# Reworking a Nanobody Interface on the Chemotaxis Protein CheX

The target is the chemotaxis protein CheX from a Leptospiraceae bacterium, and the binder is a nanobody.

Target sequence: MKAEVINPFLNATTTVFQDLLKVPLVRGRMLLRSSPLPSHEVAIYLTLKGKHTGTVVYSMNFDAALKIAHRLVPSLKKEELINEYRDIIGEVSNMITGNALQIFIKQGTDLDLSVPMVLDIRTRKPEVHEVQTVCIYFYSRFGLLETLIAMK

Starting binder sequence: QVQLVESGGGLVQAGGSLRLSCAASGRGLDKYSFGWFRQAPGKEREIVGAISWDGGSTYYADSVRGRVTISRDYAQNTVYLQMNSLKPEDTAVYYCAARRSESTKYIHLEPFYQYWGQGTQVTVSS

Every structure and every outcome below was computed by a model, and none has been tested in the laboratory. Residues are numbered sequentially along each chain.

## 1. R27K/K105N

This variant joined a swap in CDR1, R27K, to one in CDR3, K105N, and it is expected to be a weaker binder than the starting design. The binder's Arg27 had made only slight contact with the target, near Ile105, Asp110 and Asp112. Its Lys105 had done more, forming salt bridges with the target's Glu84 and Asp87 and lying against Asp87. Neither new side chain was placed with confidence. Asparagine has no charge to offer two acidic residues, which may account for the loss, but the swaps were made together and their effects cannot be separated. The starting design remained the running best.

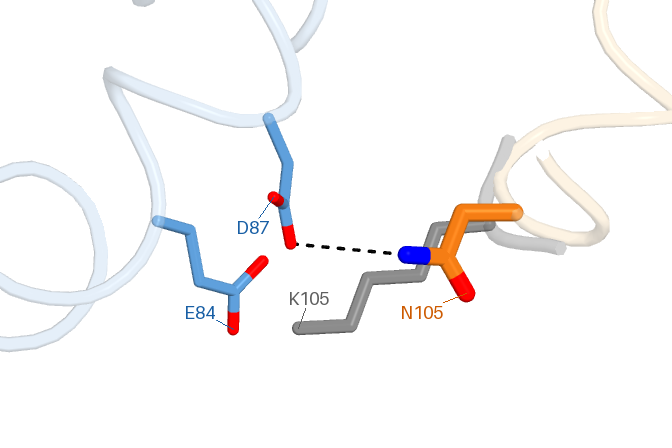
Close-up of K105N, with the old side chain in gray, the new one in orange and the target's Glu84 and Asp87 in blue. Throughout, dashed lines are the polar contacts of just the one model drawn; the description keeps to bonds found in a majority of the models.

## 2. P111K

Here a proline in CDR3 gave way to lysine, and by the model the variant is far more likely to bind. Pro111 had only grazed the target's Leu20 and Met95. Lys111 packed on Leu20, and its side chain hydrogen-bonded to the backbone of Leu72. Elsewhere, the binder's Arg100 gained a salt bridge with the target's Asp112, while Phe112 gave up its packing on Met95. A plausible reason is that lysine's long side chain offers both a nonpolar stretch and a polar end, where proline is short and has no polar group. P111K was carried forward in the new running best.

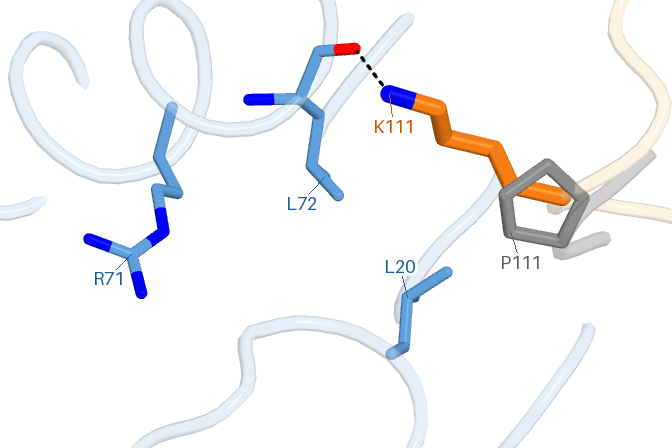
Close-up of P111K beside the target's Leu20, Arg71 and Leu72.

## 3. Y106V

The swap at CDR3 position 106 replaced tyrosine with valine, and the modelled interaction got much weaker. Tyr106 had packed on the target's Val73 and Ile88 and hydrogen-bonded to Glu84. Val106 packed on Glu91 instead. The disturbance spread: Arg100 lost its packing on Leu101, Lys105 its salt bridge with Asp87, and Gln114 its hydrogen bond to the backbone of Met95. Valine is smaller and has no hydroxyl, so it probably could not replace either the packing or the hydrogen bond. Tyr106 stayed in the running best.

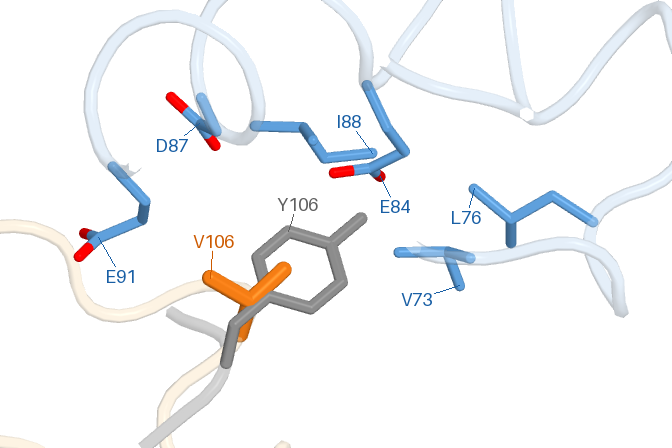
Close-up of Y106V, with the target's Val73, Leu76, Glu84, Asp87, Ile88 and Glu91.

## 4. S103K

In this variant a CDR3 serine became lysine, and the predicted binding was about the same. Ser103 had hydrogen-bonded to the target's Glu91. Lys103 packed on Glu91 and formed a salt bridge with Asp87. Around it, Glu102 gained a hydrogen bond to Asn94, Phe112 packed on Met95, and the packing of Lys105 moved from Asp87 to Glu84. The new charge may have added little because Lys105 already supplied one to Asp87. The running best kept Ser103.

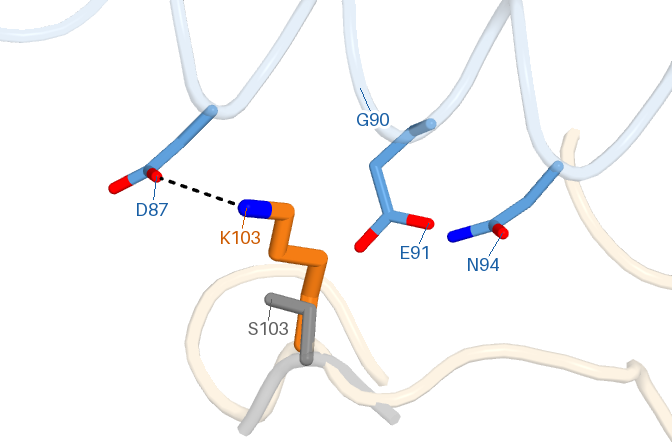
Close-up of S103K near the target's Asp87, Gly90, Glu91 and Asn94.

## 5. K31R/K105R

Two lysines were exchanged for arginines, K31R in CDR1 and K105R in CDR3, and the pair is expected to hurt binding. In the running best, Lys31 had formed a salt bridge with the target's Asp112; Arg31 held no steady contact. Arg105 kept the salt bridges with Glu84 and Asp87 but not the packing on Asp87. Positive charge was conserved at both positions, so charge alone does not explain the result, and the pairing leaves open which swap was responsible. Neither was carried forward.

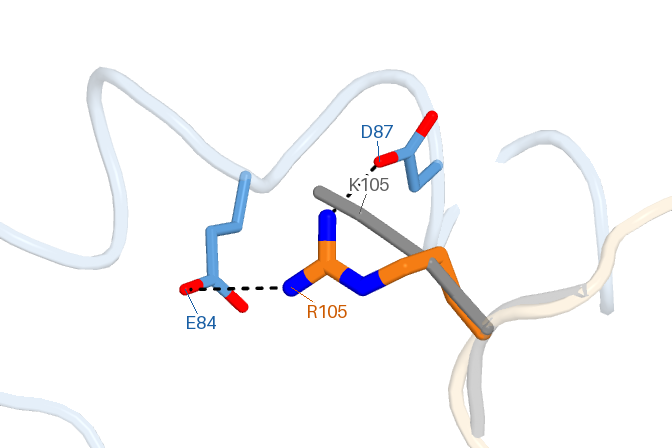
Close-up of K105R, with the target's Glu84 and Asp87.

## 6. R100P

Proline replaced arginine at CDR3 position 100, and the variant is less likely to bind, by the model. Arg100 had packed on the target's Leu101, formed a salt bridge with Asp112 and hydrogen-bonded through its side chain to the backbone of Leu113. Pro100 was left with a single hydrogen bond, from its own backbone to Asn94. Proline has neither the charge nor the length of arginine, which probably explains the weaker prediction. The running best retained Arg100.

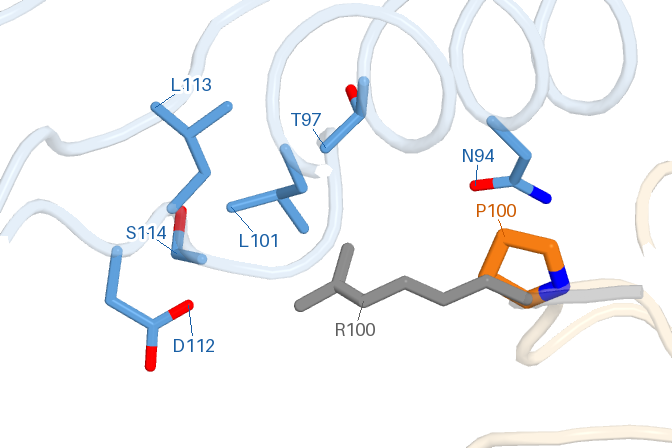
Close-up of R100P among the target's Asn94, Thr97, Leu101, Asp112, Leu113 and Ser114.

## 7. E102I/Q114F

Two CDR3 swaps, E102I and Q114F, were tried together, and the model saw no clear change in binding. Glu102 had packed on the target's Val115, and Ile102 did the same. Gln114 had packed on Met95 and hydrogen-bonded to its backbone; Phe114 packed on Met95 and Asn99 without that hydrogen bond. Wider packing may have offset the lost bond, although a small gain from one swap could equally have hidden a small cost from the other. The running best was unchanged.

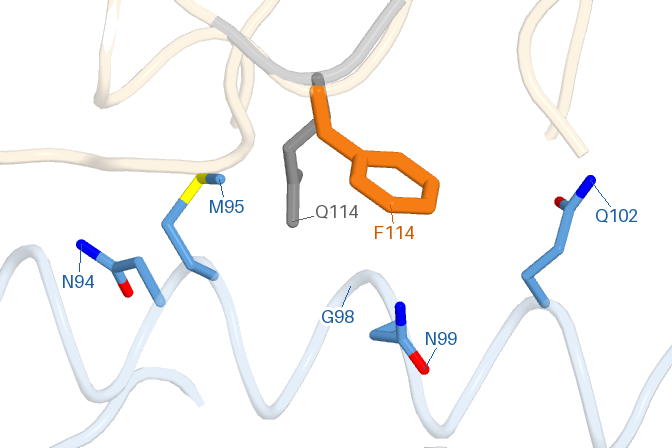
Close-up of Q114F, with the target's Asn94, Met95, Gly98, Asn99 and Gln102.

## 8. R99F

Phenylalanine took the place of arginine at CDR3 position 99, and the variant is expected to be a far weaker binder. Arg99 had formed a salt bridge with the target's Glu91. Phe99 could not be placed with confidence. An uncharged aromatic ring cannot form a salt bridge, so the loss of positive charge opposite Glu91 is the likely cause. Arg99 stayed.

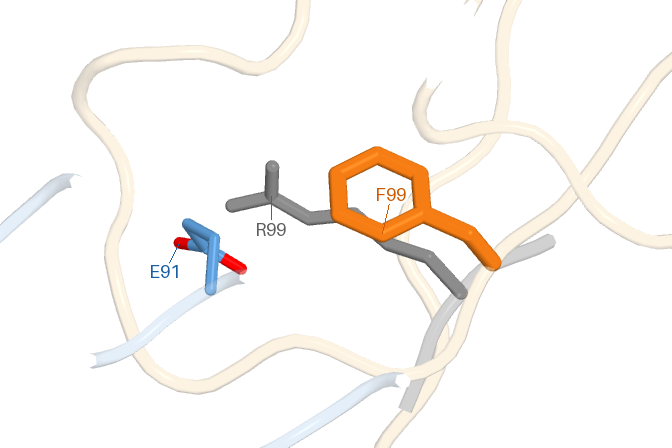
Close-up of R99F and the target's Glu91.

## 9. Q114L

This variant put leucine at CDR3 position 114, and the swap is expected to help. Gln114 had packed on the target's Met95 and hydrogen-bonded to its backbone. Leu114 gave up the hydrogen bond but packed on both Met95 and Gly98. Nearby, Arg100 lost its packing on Leu101 and its salt bridge with Asp112, and gained a hydrogen bond from its backbone to Asn94. A nonpolar side chain probably suits the surface around Met95 better than a polar one. Q114L joined P111K in the new running best.

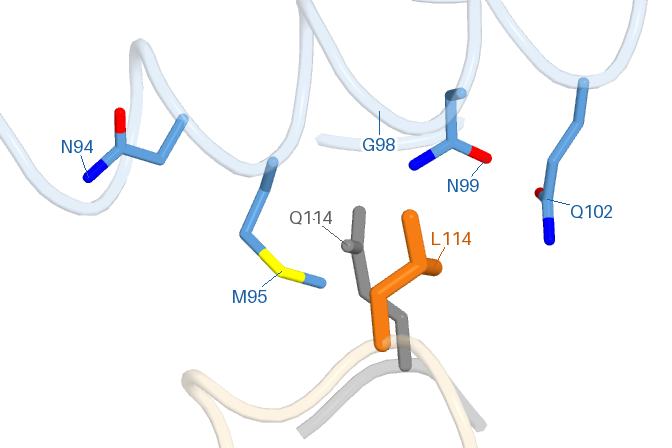
Close-up of Q114L, with the target's Asn94, Met95, Gly98, Asn99 and Gln102.

## 10. R99K

Position 99 was revisited with lysine in place of arginine, and the modelled interaction was essentially unchanged. Arg99 had formed a salt bridge with the target's Glu91, and Lys99 formed one too. Set beside the phenylalanine variant, this suggests that the positive charge matters more here than the particular side chain carrying it. With no gain predicted, the running best kept Arg99.

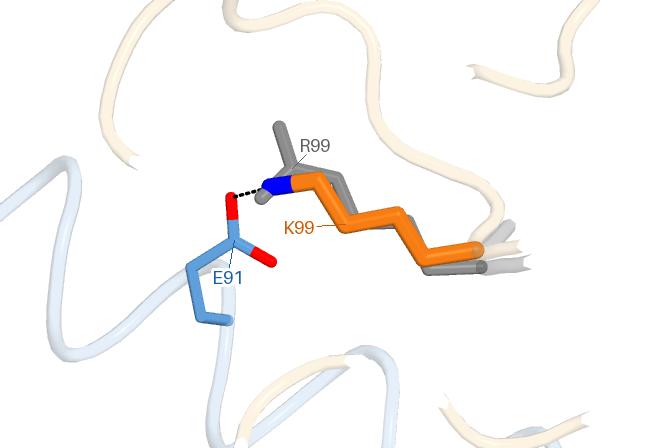
Close-up of R99K and the target's Glu91.

## 11. S101G

Glycine replaced serine at CDR3 position 101, and the modelled interaction got weaker. Ser101 had hydrogen-bonded to the target's Glu91 and Asn94, whereas Gly101 made only slight contact with Asn94 and Val115. Some neighbors gained: Arg100 packed on Leu101, and Ser103 hydrogen-bonded to Glu91. Others shifted, with Tyr106 packing on Glu91 rather than Val73 and Leu114 losing its packing on Met95. Glycine has no side chain with which to replace serine's hydrogen bonds, a likely part of the cost. Ser101 remained for the time being.

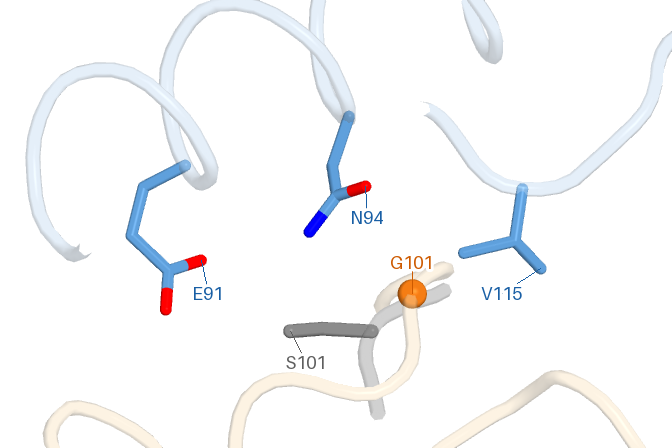
Close-up of S101G near the target's Glu91, Asn94 and Val115.

## 12. Y106W

A larger aromatic residue, tryptophan, was placed at CDR3 position 106, and the variant is expected to be a weaker binder. Tyr106 had packed on the target's Val73, Glu84 and Ile88 and hydrogen-bonded to Glu84. Trp106 kept all of that packing and added Leu76, but the hydrogen bond was gone. Greater size evidently did not compensate in the model, and the missing bond to Glu84 may be why. The running best kept Tyr106.

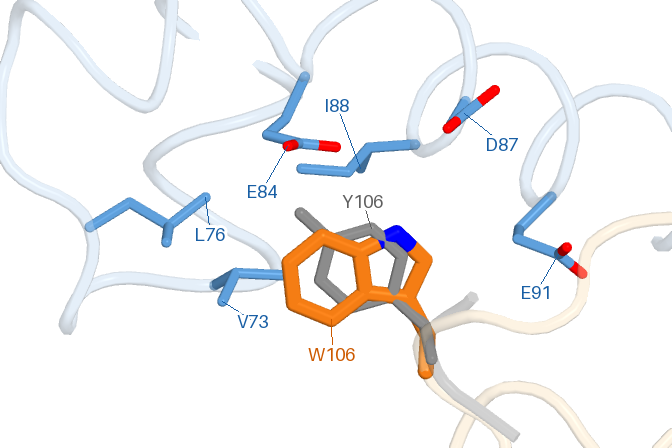
Close-up of Y106W, with the target's Val73, Leu76, Glu84, Asp87, Ile88 and Glu91.

## 13. S103Y

Tyrosine was introduced at CDR3 position 103, and the predicted binding stayed about level. In this running best, Ser103 had only brushed the target's Glu91; Tyr103 packed on Asp87, Gly90 and Glu91. Arg27 gained a hydrogen bond to the backbone of Leu111, Arg100 packed on Leu101, and Ser101 packed on Asn94. Against this, Arg100 lost its backbone hydrogen bond to Asn94, and Lys105 its salt bridge with Asp87. The gains and losses may have roughly cancelled. The swap was not adopted.

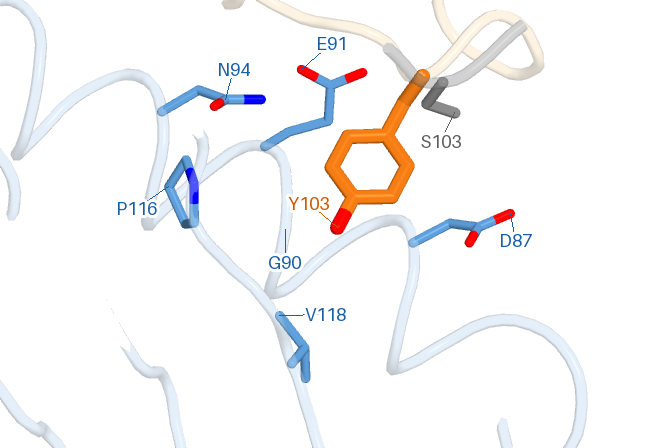
Close-up of S103Y, with the target's Asp87, Gly90, Glu91, Asn94, Pro116 and Val118.

## 14. Y113F

The swap from tyrosine to phenylalanine at CDR3 position 113 removed one hydroxyl, and the variant is less likely to bind, by the model. Neither Tyr113 nor Phe113 held a steady contact with the target. The only change noted elsewhere was a gain, Arg100 packing on Leu101. The contacts therefore do not explain the result. Tyr113 was kept.

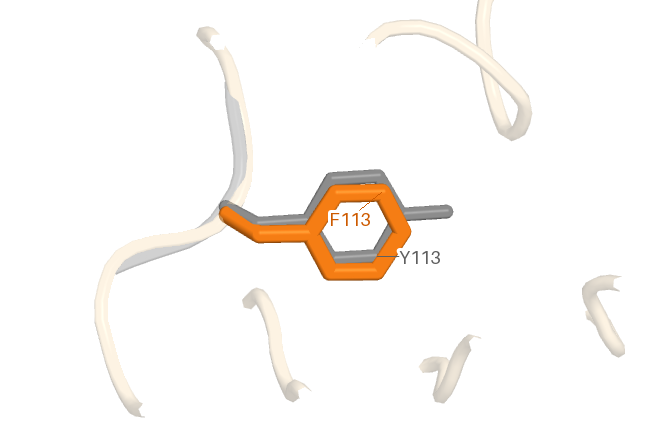
Close-up of Y113F, with no target residue close enough to be drawn.

## 15. S101G/S103Y

Two swaps already seen singly, S101G and S103Y, were combined, and together they are expected to make a stronger binder. Gly101 again gave up Ser101's hydrogen bonds to the target's Glu91 and Asn94. Tyr103, however, now packed on Gly90, Met117 and Val118, with hydrogen bonds from its side chain to the backbone of Val118 and from its own backbone to Asn94. Tyr106 also gained packing on, and a backbone hydrogen bond to, Glu91, though Lys105 lost its salt bridge with Asp87. Since neither swap had helped alone, the benefit belongs to the pair; perhaps glycine's small size let Tyr103 settle differently. Both were carried forward in the new running best.

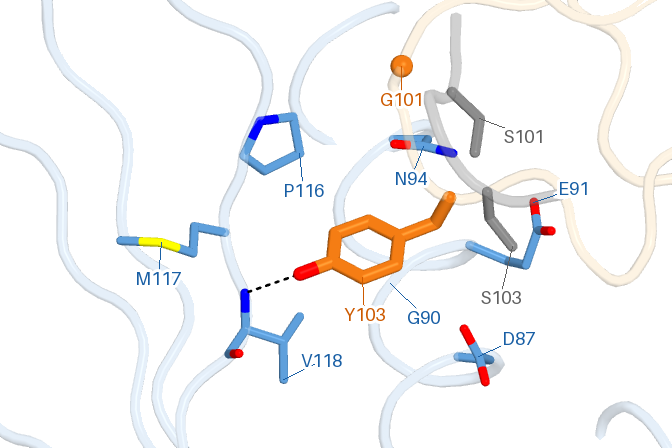
Close-up of S101G/S103Y, with the target's Asp87, Gly90, Glu91, Asn94, Pro116, Met117 and Val118.

## 16. Y115H

Histidine replaced tyrosine at CDR3 position 115, and the model predicted little or no change. Tyr115 had packed on the target's Gln102 and hydrogen-bonded to it. His115 kept the packing but not the hydrogen bond. Both side chains are aromatic, and the shared packing may be what counts most here. Tyr115 stayed in the running best.

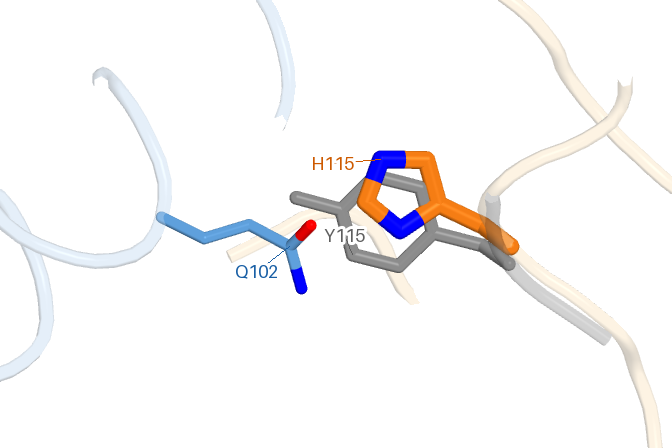
Close-up of Y115H and the target's Gln102.

## 17. Y103Q

Glutamine was tried in place of the newly adopted Tyr103 in CDR3, and the swap is expected to hurt. Tyr103 had packed on the target's Gly90, Met117 and Val118, with hydrogen bonds to Asn94 and the backbone of Val118. Gln103 kept only the packing on Gly90 and a hydrogen bond to Asn94, now from its side chain. Tyr106 also lost its packing on Glu91 and its backbone hydrogen bond there. Glutamine lacks an aromatic ring, so it probably suits nonpolar Met117 and Val118 less well. The running best kept Tyr103.

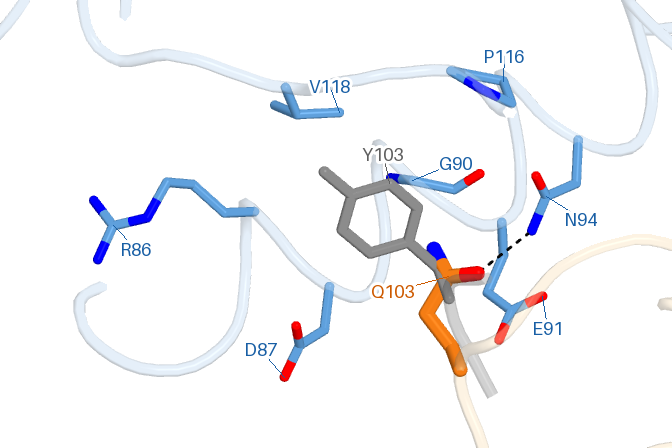
Close-up of Y103Q, with the target's Arg86, Asp87, Gly90, Glu91, Asn94, Pro116 and Val118.

## The final design

The overall best carried S101G, S103Y, P111K and Q114L, and is predicted to bind far better than the starting design.

Final binder sequence: QVQLVESGGGLVQAGGSLRLSCAASGRGLDKYSFGWFRQAPGKEREIVGAISWDGGSTYYADSVRGRVTISRDYAQNTVYLQMNSLKPEDTAVYYCAARRGEYTKYIHLEKFYLYWGQGTQVTVSS

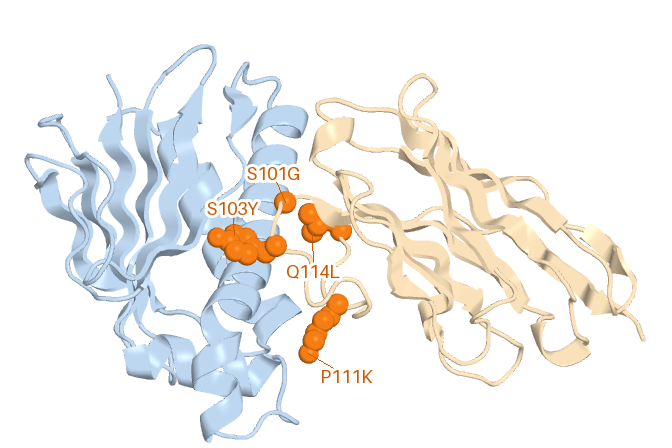
The whole final complex, with the target in pale blue, the binder in pale orange and the side chains that differ from the start shown as orange spheres.

## What this target wants from a binder

The predictions favor a CDR3 that matches positive charge to the target's acidic residues and sets nonpolar or aromatic side chains on its greasy patches. Position 99 needs a positive charge facing Glu91: arginine and lysine were predicted to be equivalent, and phenylalanine much worse. Lys105 sits by Glu84 and Asp87 and is best left alone, though both of its swaps were tested alongside another, so the evidence is indirect. Arg100 is worth keeping, and proline there is best avoided.

Position 106 favors tyrosine, which combines packing with a hydrogen bond to Glu84; valine and tryptophan both lost that bond and were predicted to be weaker. Position 111 favors lysine over proline, beside Leu20 and Leu72. Position 114 favors leucine against Met95 and Gly98, while phenylalanine, tested only with another swap, showed no clear gain. An aromatic residue at 115 suits Gln102.

Positions 101 and 103 are best considered together. Glycine at 101 was predicted to be harmful alone and tyrosine at 103 neutral, yet the pair was favorable, and glutamine at 103 then gave up part of the gain. A swap's value can thus depend on its neighbors. Tyr113 adds a caution: it touched nothing on the target, yet the model still favored keeping it.